# Binder Design Against a Marinomonas DUF6795 Domain

The target was a DUF6795 domain-containing protein from Marinomonas.

Target sequence: MACFLKKETIYLCPEVNGTLTFEGKPLVNQPIRIALVYSGKIHFNDYIYTDEQGKFHFDGYQIKSREPNSMFGVPKVTQQILTEIDDKRYRLWEARLPSNGTKRLKMVEEQLKNIDASFTKEIKETQYEYHCPESPVQPLVVLSALKLKGLEQ

Starting minibinder: MEVEVKLFKYDGNLVVQKLDKVNKVFIFVSMEEIEELKKDEEEIELDEYQSDNIKLIVKLIGDKVKVILTVKTEDGTKKVSFTIPLKDIKEQ

A model of the two together, with the target as the first chain:
């Protein structure tokens, strides 16, 4: 049977590596939930776990799909990488990628190569650094961003 | 509570980054798609993001990008927005 719609490779998630610490110590065997959605369907939704050094690894995930070629309203890729500490959910990474999902994004690949999150009990805040390959020593340069004033309004 | 929203262009995408001390969230929108959509001159929603307490909507209005941030706090819901021309958004 001839297929009239071309299948495209959909890059749902690149390789992911990272390290989780709590109070300066590795978070060992810490569950990390990875959820990958495309075209309204969950394609991956499972846990990975940190090792004795608090490190975690995910090989990445891709599929074949005809959705990019089939209809108006091209679906988007959603990536969620989450963990829970003391019943609070933290988004180590959450991204909504450009429509159709057929393009690999270098910034996403570079960001996911090393997620470093350090948690403390007293502050209950997540500290992490974002590294752009073109600006490796600090967060993305805010060239046209506006700080929102009046959020308390 | 303080929430910072950054906009920049990267590798053929408009990137909207929401920053706070506890979470890292990115929204990517294809510039190719934006260039096609801006021909319509009407207000078009490019994408939205929602967590339990924050909603972020990105819209295209002609040659401008509008960002709407809604934050739920203990004291109620607060909503702010800003608009910036596409030409003023810098390539990174």
């Amino acid at each position: 049977m001839a297929c009239f719609l071309k299948k495209e490779t959909i890059y749902l998630c690149p390789e992911v590596n990272g390290t989780l610490t709590f109070e300066g110590k590795p978070l060992v065997n810490q569950p990390i939930r990875i959820a990958l959605v495309y075209s309204g369907k969950i394609h991956f939704n499972d846990y990975i776990y940190t090792d004795e050094q608090g490190k975690f690894h995910f090989d990445g995930y891709q599929i074949k799909s005809r959705e990019p070629n089939s209809m108006f309203g091209v679906p988007k890729v959603t990536q969620q990488i989450l963990t829970e500490i003391d019943d609070k959910r933290y988004r180590l990474w959450e991204a909504r990628l450009p429509s159709n999902g057929t393009k690999r994004l270098k910034m996403v690949e570079e960001q996911l190569k090393n997620i470093d999150a350090s948690f403390t009990k007293e502050i209950k805040e997540t500290q992490y650094e974002y590294h752009c390959p073109e600006s490796p020593v600090q967060p993305l340069v805010v060239l046209s961003a506006l700080k929102l004033k009046g959020l308390e309004q | 509570m303080e929430v910072e929203v950054k906009l920049f262009k990267y590798d053929g995408n408009l990137v909207v980054q929401k920053l706070d001390k506890v979470n890292k969230v990115f929204i990517f929108v294809s510039m190719e798609e934006i260039e096609e959509l801006k021909k319509d001159e009407e207000e078009i929603e490019l994408d939205e993001y929602q967590s339990d307490n924050i909603k972020l909507i990105v819209k295209l209005i002609g040659d401008k990008v509008k960002v709407i941030l809604t934050v739920k706090t203990e004291d109620g819901t607060k909503k702010v927005s800003f608009t910036i021309p596409l030409k003023d958004i810098k390539e990174q």

All structures and binding changes described here were computed rather than measured.

## Trial 1: F28H

Binder F28, on strand 3, formed a backbone hydrogen bond with target R96 and lay against L97, P98, L105, M107 and V108. The prediction suggested that F28H rendered the binder less potent than the parent sequence. No reliable binding mode emerged. The smaller, more polar histidine probably suited this hydrophobic patch poorly.

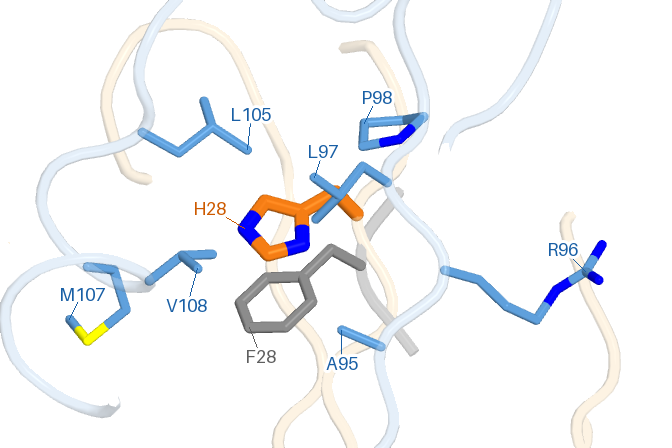
F28H beside target L97, P98, L105, M107 and V108, with the old side chain gray, the new one orange and target residues blue. These views use one predicted model apiece and draw its polar contacts as dashes; the text counts only contacts that most of the models share.

## Trial 2: D11S

Binder loop residue D11 made a backbone hydrogen bond to target K103. In the D11S variant, predicted recognition was poorer than in the parent sequence. Its placement was uncertain. Serine may have altered the loop's shape or removed a useful negative charge near target lysines.

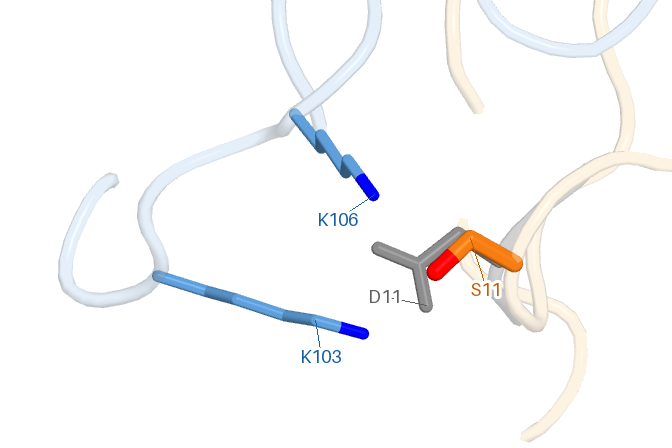
D11S overlaid on the parent pose, near target K103 and K106.

## Trial 3: E4D

Binder E4, on strand 1, only grazed target V142 and K147. With E4D, computed binding deteriorated, and no dependable complex was found. Such marginal contacts explained little, although aspartate generally favors strands less than glutamate does.

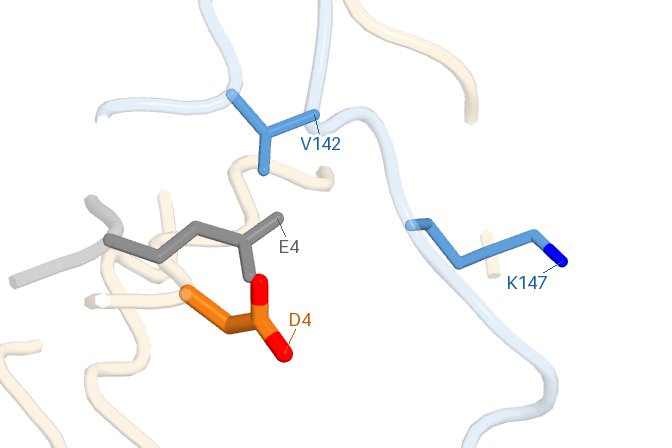
E4D near target V142 and K147.

## Trial 4: K78E

Binder K78, on strand 7, had no persistent contact with the target. The K78E variant was predicted to bind more loosely than the parent sequence. Its position was unresolved, and no lost contact accounted for the cost of reversing this charge.

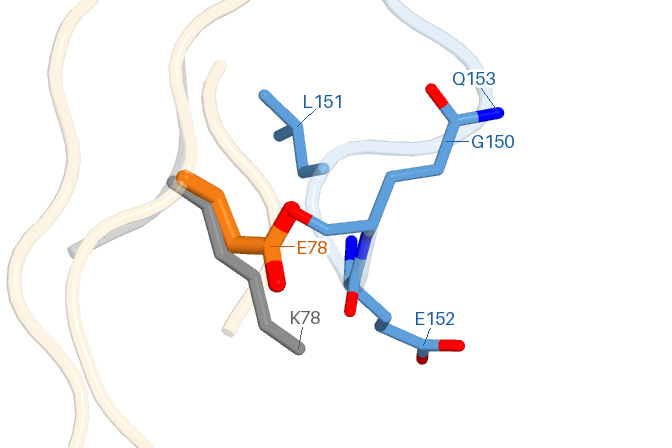
K78E overlaid on the parent pose, near target G150 to Q153.

## Trial 5: K78Y

The same noncontacting lysine was next replaced by an aromatic residue. According to the prediction, K78Y made the binder worse at holding the target. Again, no clear pose emerged. Since acidic and aromatic replacements fared alike, the lysine may have mattered indirectly.

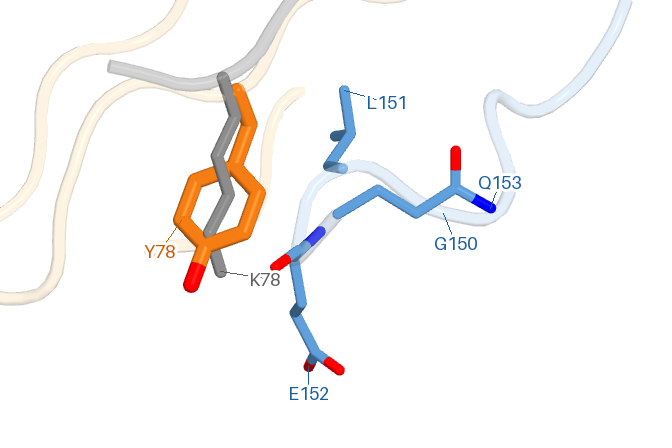
K78Y overlaid on the parent pose, near target G150 to Q153.

## Trial 6: V25K

Binder V25, on strand 3, lightly brushed target E94. V25K was expected to render the binder less potent than the parent sequence. The model offered no trustworthy arrangement, and so no evidence of a salt bridge to E94. Valine's compact, branched shape may have supported this strand.

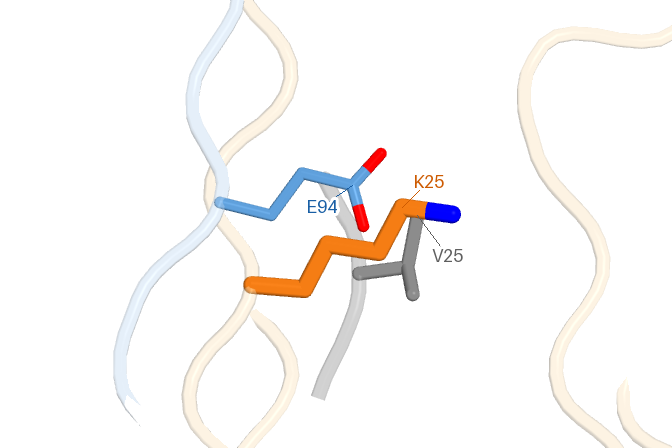
V25K beside target E94.

## Trial 7: K21P

Binder K21 sat in a loop, without lasting target contacts. In the K21P variant, predicted recognition was about equal to that of the parent sequence. The loop may have tolerated proline's rigidity, though the pose was uncertain. The change was not kept.

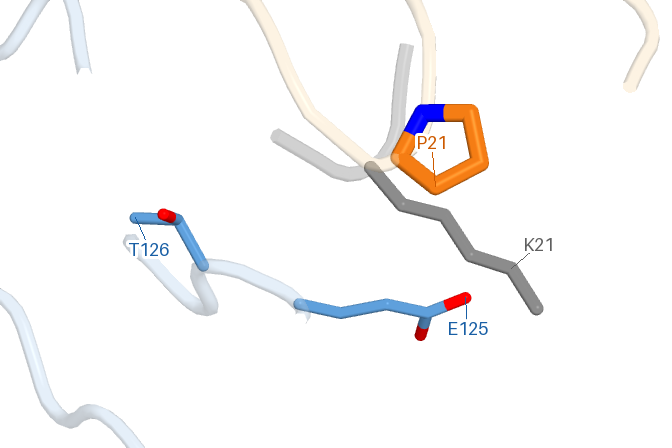
K21P overlaid on the parent pose, near target E125 and T126.

## Trial 8: L7E

Binder L7, on strand 1, did not consistently touch the target. With L7E, modelled binding deteriorated, and the variant could not be placed reliably. Contacts gave no explanation, but losing a hydrophobic side chain may have disturbed the binder's own packing.

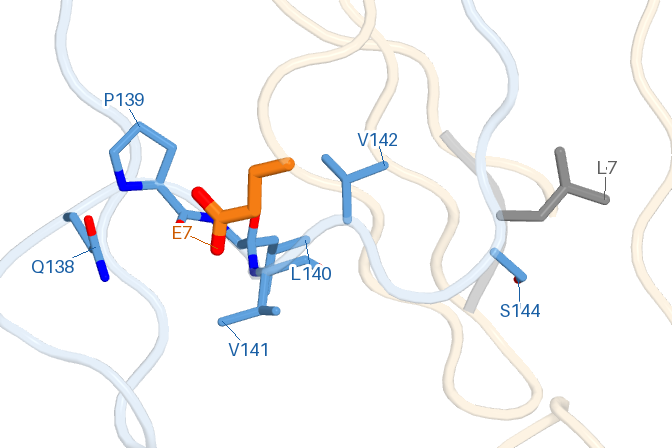
L7E overlaid on the parent pose, near target Q138 to V142 and S144.

## Trial 9: K24R

Binder K24, on strand 3, rested against target W93 and Y130, hydrogen-bonded to Q111 and paired its backbone with that of E94. The K24R variant was predicted to bind more tightly, and it became the parent sequence.

The pose shifted, and R24 lay against target Y128 and Y130. Binder F82 gained contact with target S144, and binder Q92 with target P136. Arginine's flat, charged tip suits aromatic rings, which may have helped, although the gain could also have come from the repositioning.

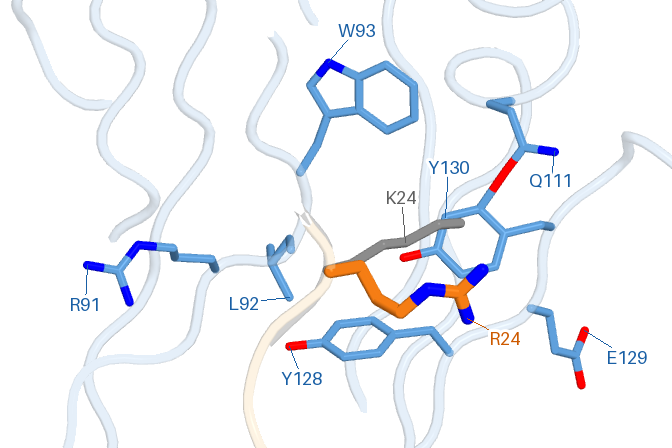
K24R among target R91, W93, Q111, Y128 and Y130.

## Trial 10: K6R

In the new parent sequence, binder K6 on strand 1 leaned against target V137. According to the prediction, K6R made the binder worse at holding the target. No convincing complex resulted. The charge was preserved, so arginine's bulkier tip may have been the difficulty.

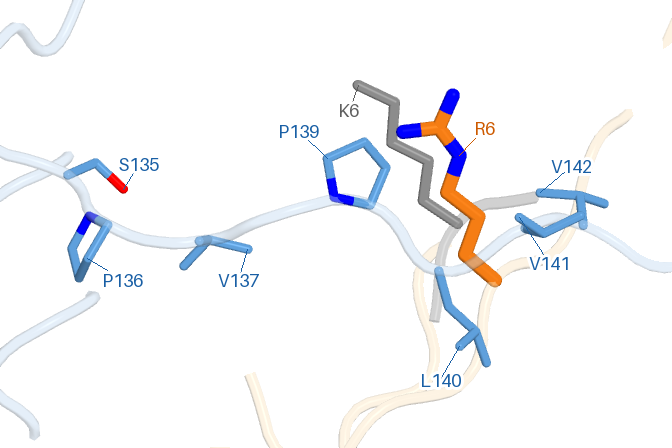
K6R near target P136, V137 and P139 to V142.

## Trial 11: V25Y

Binder V25 now sat against target E94. V25Y was predicted to render the binder far less potent than the parent sequence, and its binding mode was undetermined. Both lysine and tyrosine had fared poorly here, suggesting little room for a longer side chain.

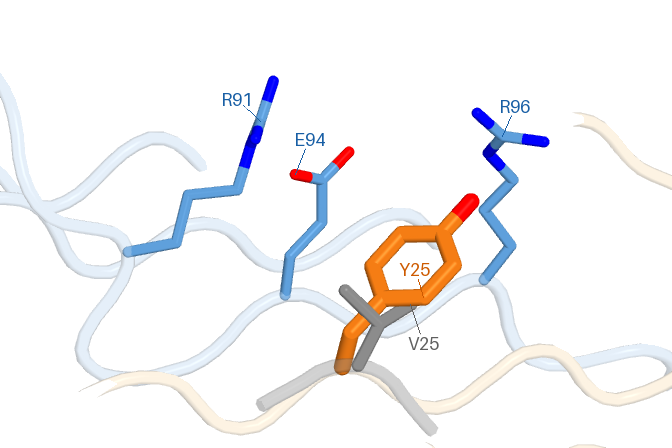
V25Y near target R91, E94 and R96.

## Trial 12: D11S

D11S was tried again, with binder D11 now making only glancing contact with target K106. In this variant, computed recognition was poorer than in the parent sequence, with no settled pose. The repeated result suggested a role for aspartate's charge or loop geometry beyond any single contact.

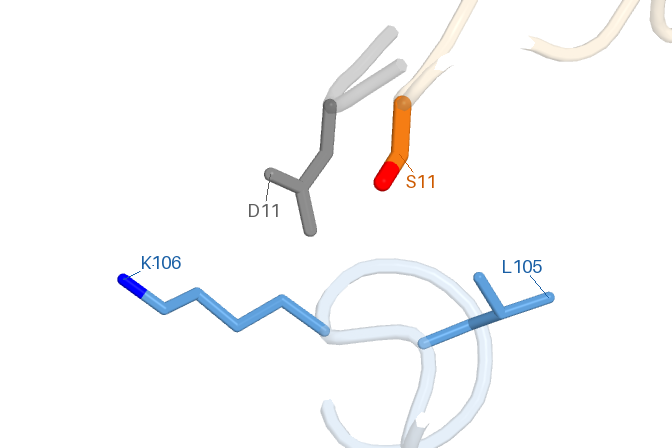
D11S near target L105 and K106.

## Trial 13: L7N

Binder L7 now nestled against target V141. With L7N, predicted binding deteriorated sharply, and the variant's location was unclear. Like glutamate earlier, asparagine put a polar group where hydrophobic packing was probably needed, within the binder or against the target.

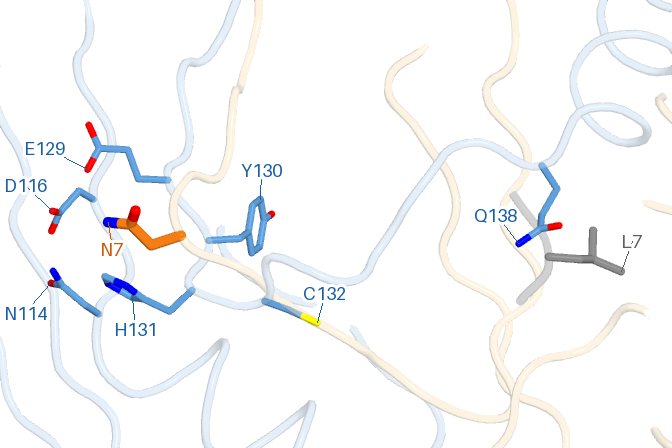
L7N overlaid on the parent pose, with target E129 to C132 and Q138.

## Trial 14: Y49I

Binder Y49, on strand 4, hydrogen-bonded to target E94 and lay against E94 and R96. The Y49I variant was expected to bind more tightly than the parent sequence, and the change was carried forward alongside K24R.

In a shifted pose, I49 contacted target E94, A95 and R96. Binder R24 left the target's Y128 and Y130 and paired its backbone with that of R91. Binder S51 gained hydrogen bonds to target R91 and E94, while binder N23 lost one to R91. The smaller isoleucine may have let the strands settle together more favorably.

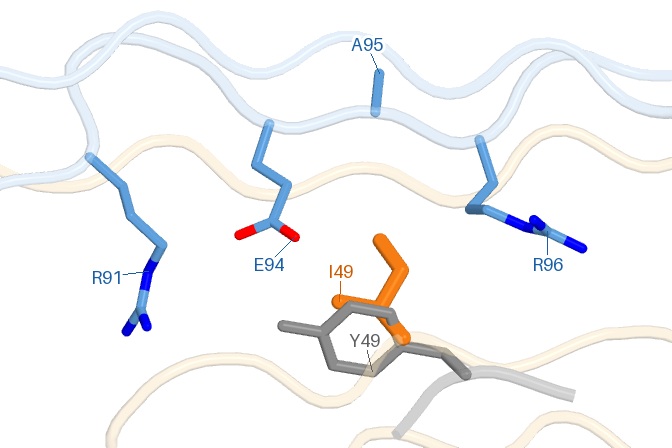
Y49I beside target R91, E94, A95 and R96.

## Trial 15: K18Y

Binder K18, on strand 2, rested on target Y128. According to the prediction, K18Y made the binder far better at holding the target than the parent sequence, and it was kept.

Y18 itself made no sustained target contact, but the pose moved again. Binder Y10 met target K106, binder V22 paired its backbone with target R91, and binder R24 hydrogen-bonded to target Q111. Binder N23, S51 and I54 each lost an interaction with target R91. The benefit was probably indirect, and the contacts did not reveal how tyrosine produced it.

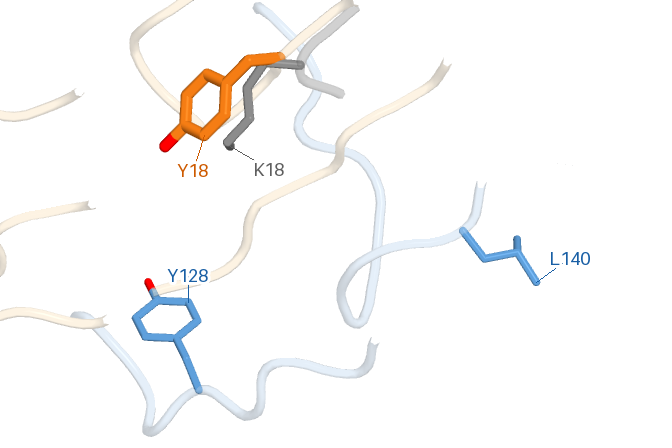
K18Y near target Y128 and L140.

## The resulting design

The best design overall was K18Y/K24R/Y49I. Its interface was modelled with confidence, and its predicted binding was far better than that of the starting binder.

Final sequence: MEVEVKLFKYDGNLVVQYLDKVNRVFIFVSMEEIEELKKDEEEIELDEIQSDNIKLIVKLIGDKVKVILTVKTEDGTKKVSFTIPLKDIKEQ

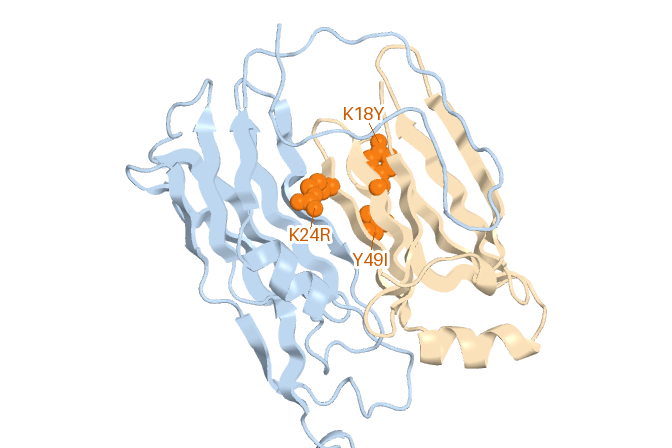
The final complex, with the target pale blue, the binder pale orange and the changed side chains as orange spheres.

## What the predictions favored

The modelled interface centered on backbone pairing of binder V22, R24, F26 and F28 with target R91, E94 and R96. Binder F26 and F28 supplied large hydrophobic rings to the patch around target W93, A95 and M107, with binder F8, Y10 and V15 also covering M107. Acidic side chains complemented the target's basic residues: binder D47 formed salt bridges with K76 and R96, and binder D52 with R89 and R91. Of these binder positions, only 24 and 28 were varied.

Among the changes tried, the predictions favored arginine at binder position 24, isoleucine at 49 and tyrosine at 18, each accompanied by a shift in pose. They argued against polar replacements for binder L7 or F28, longer side chains at V25, and the tested departures from E4, K6, D11 and K78, even where direct contact with the target was slight or absent.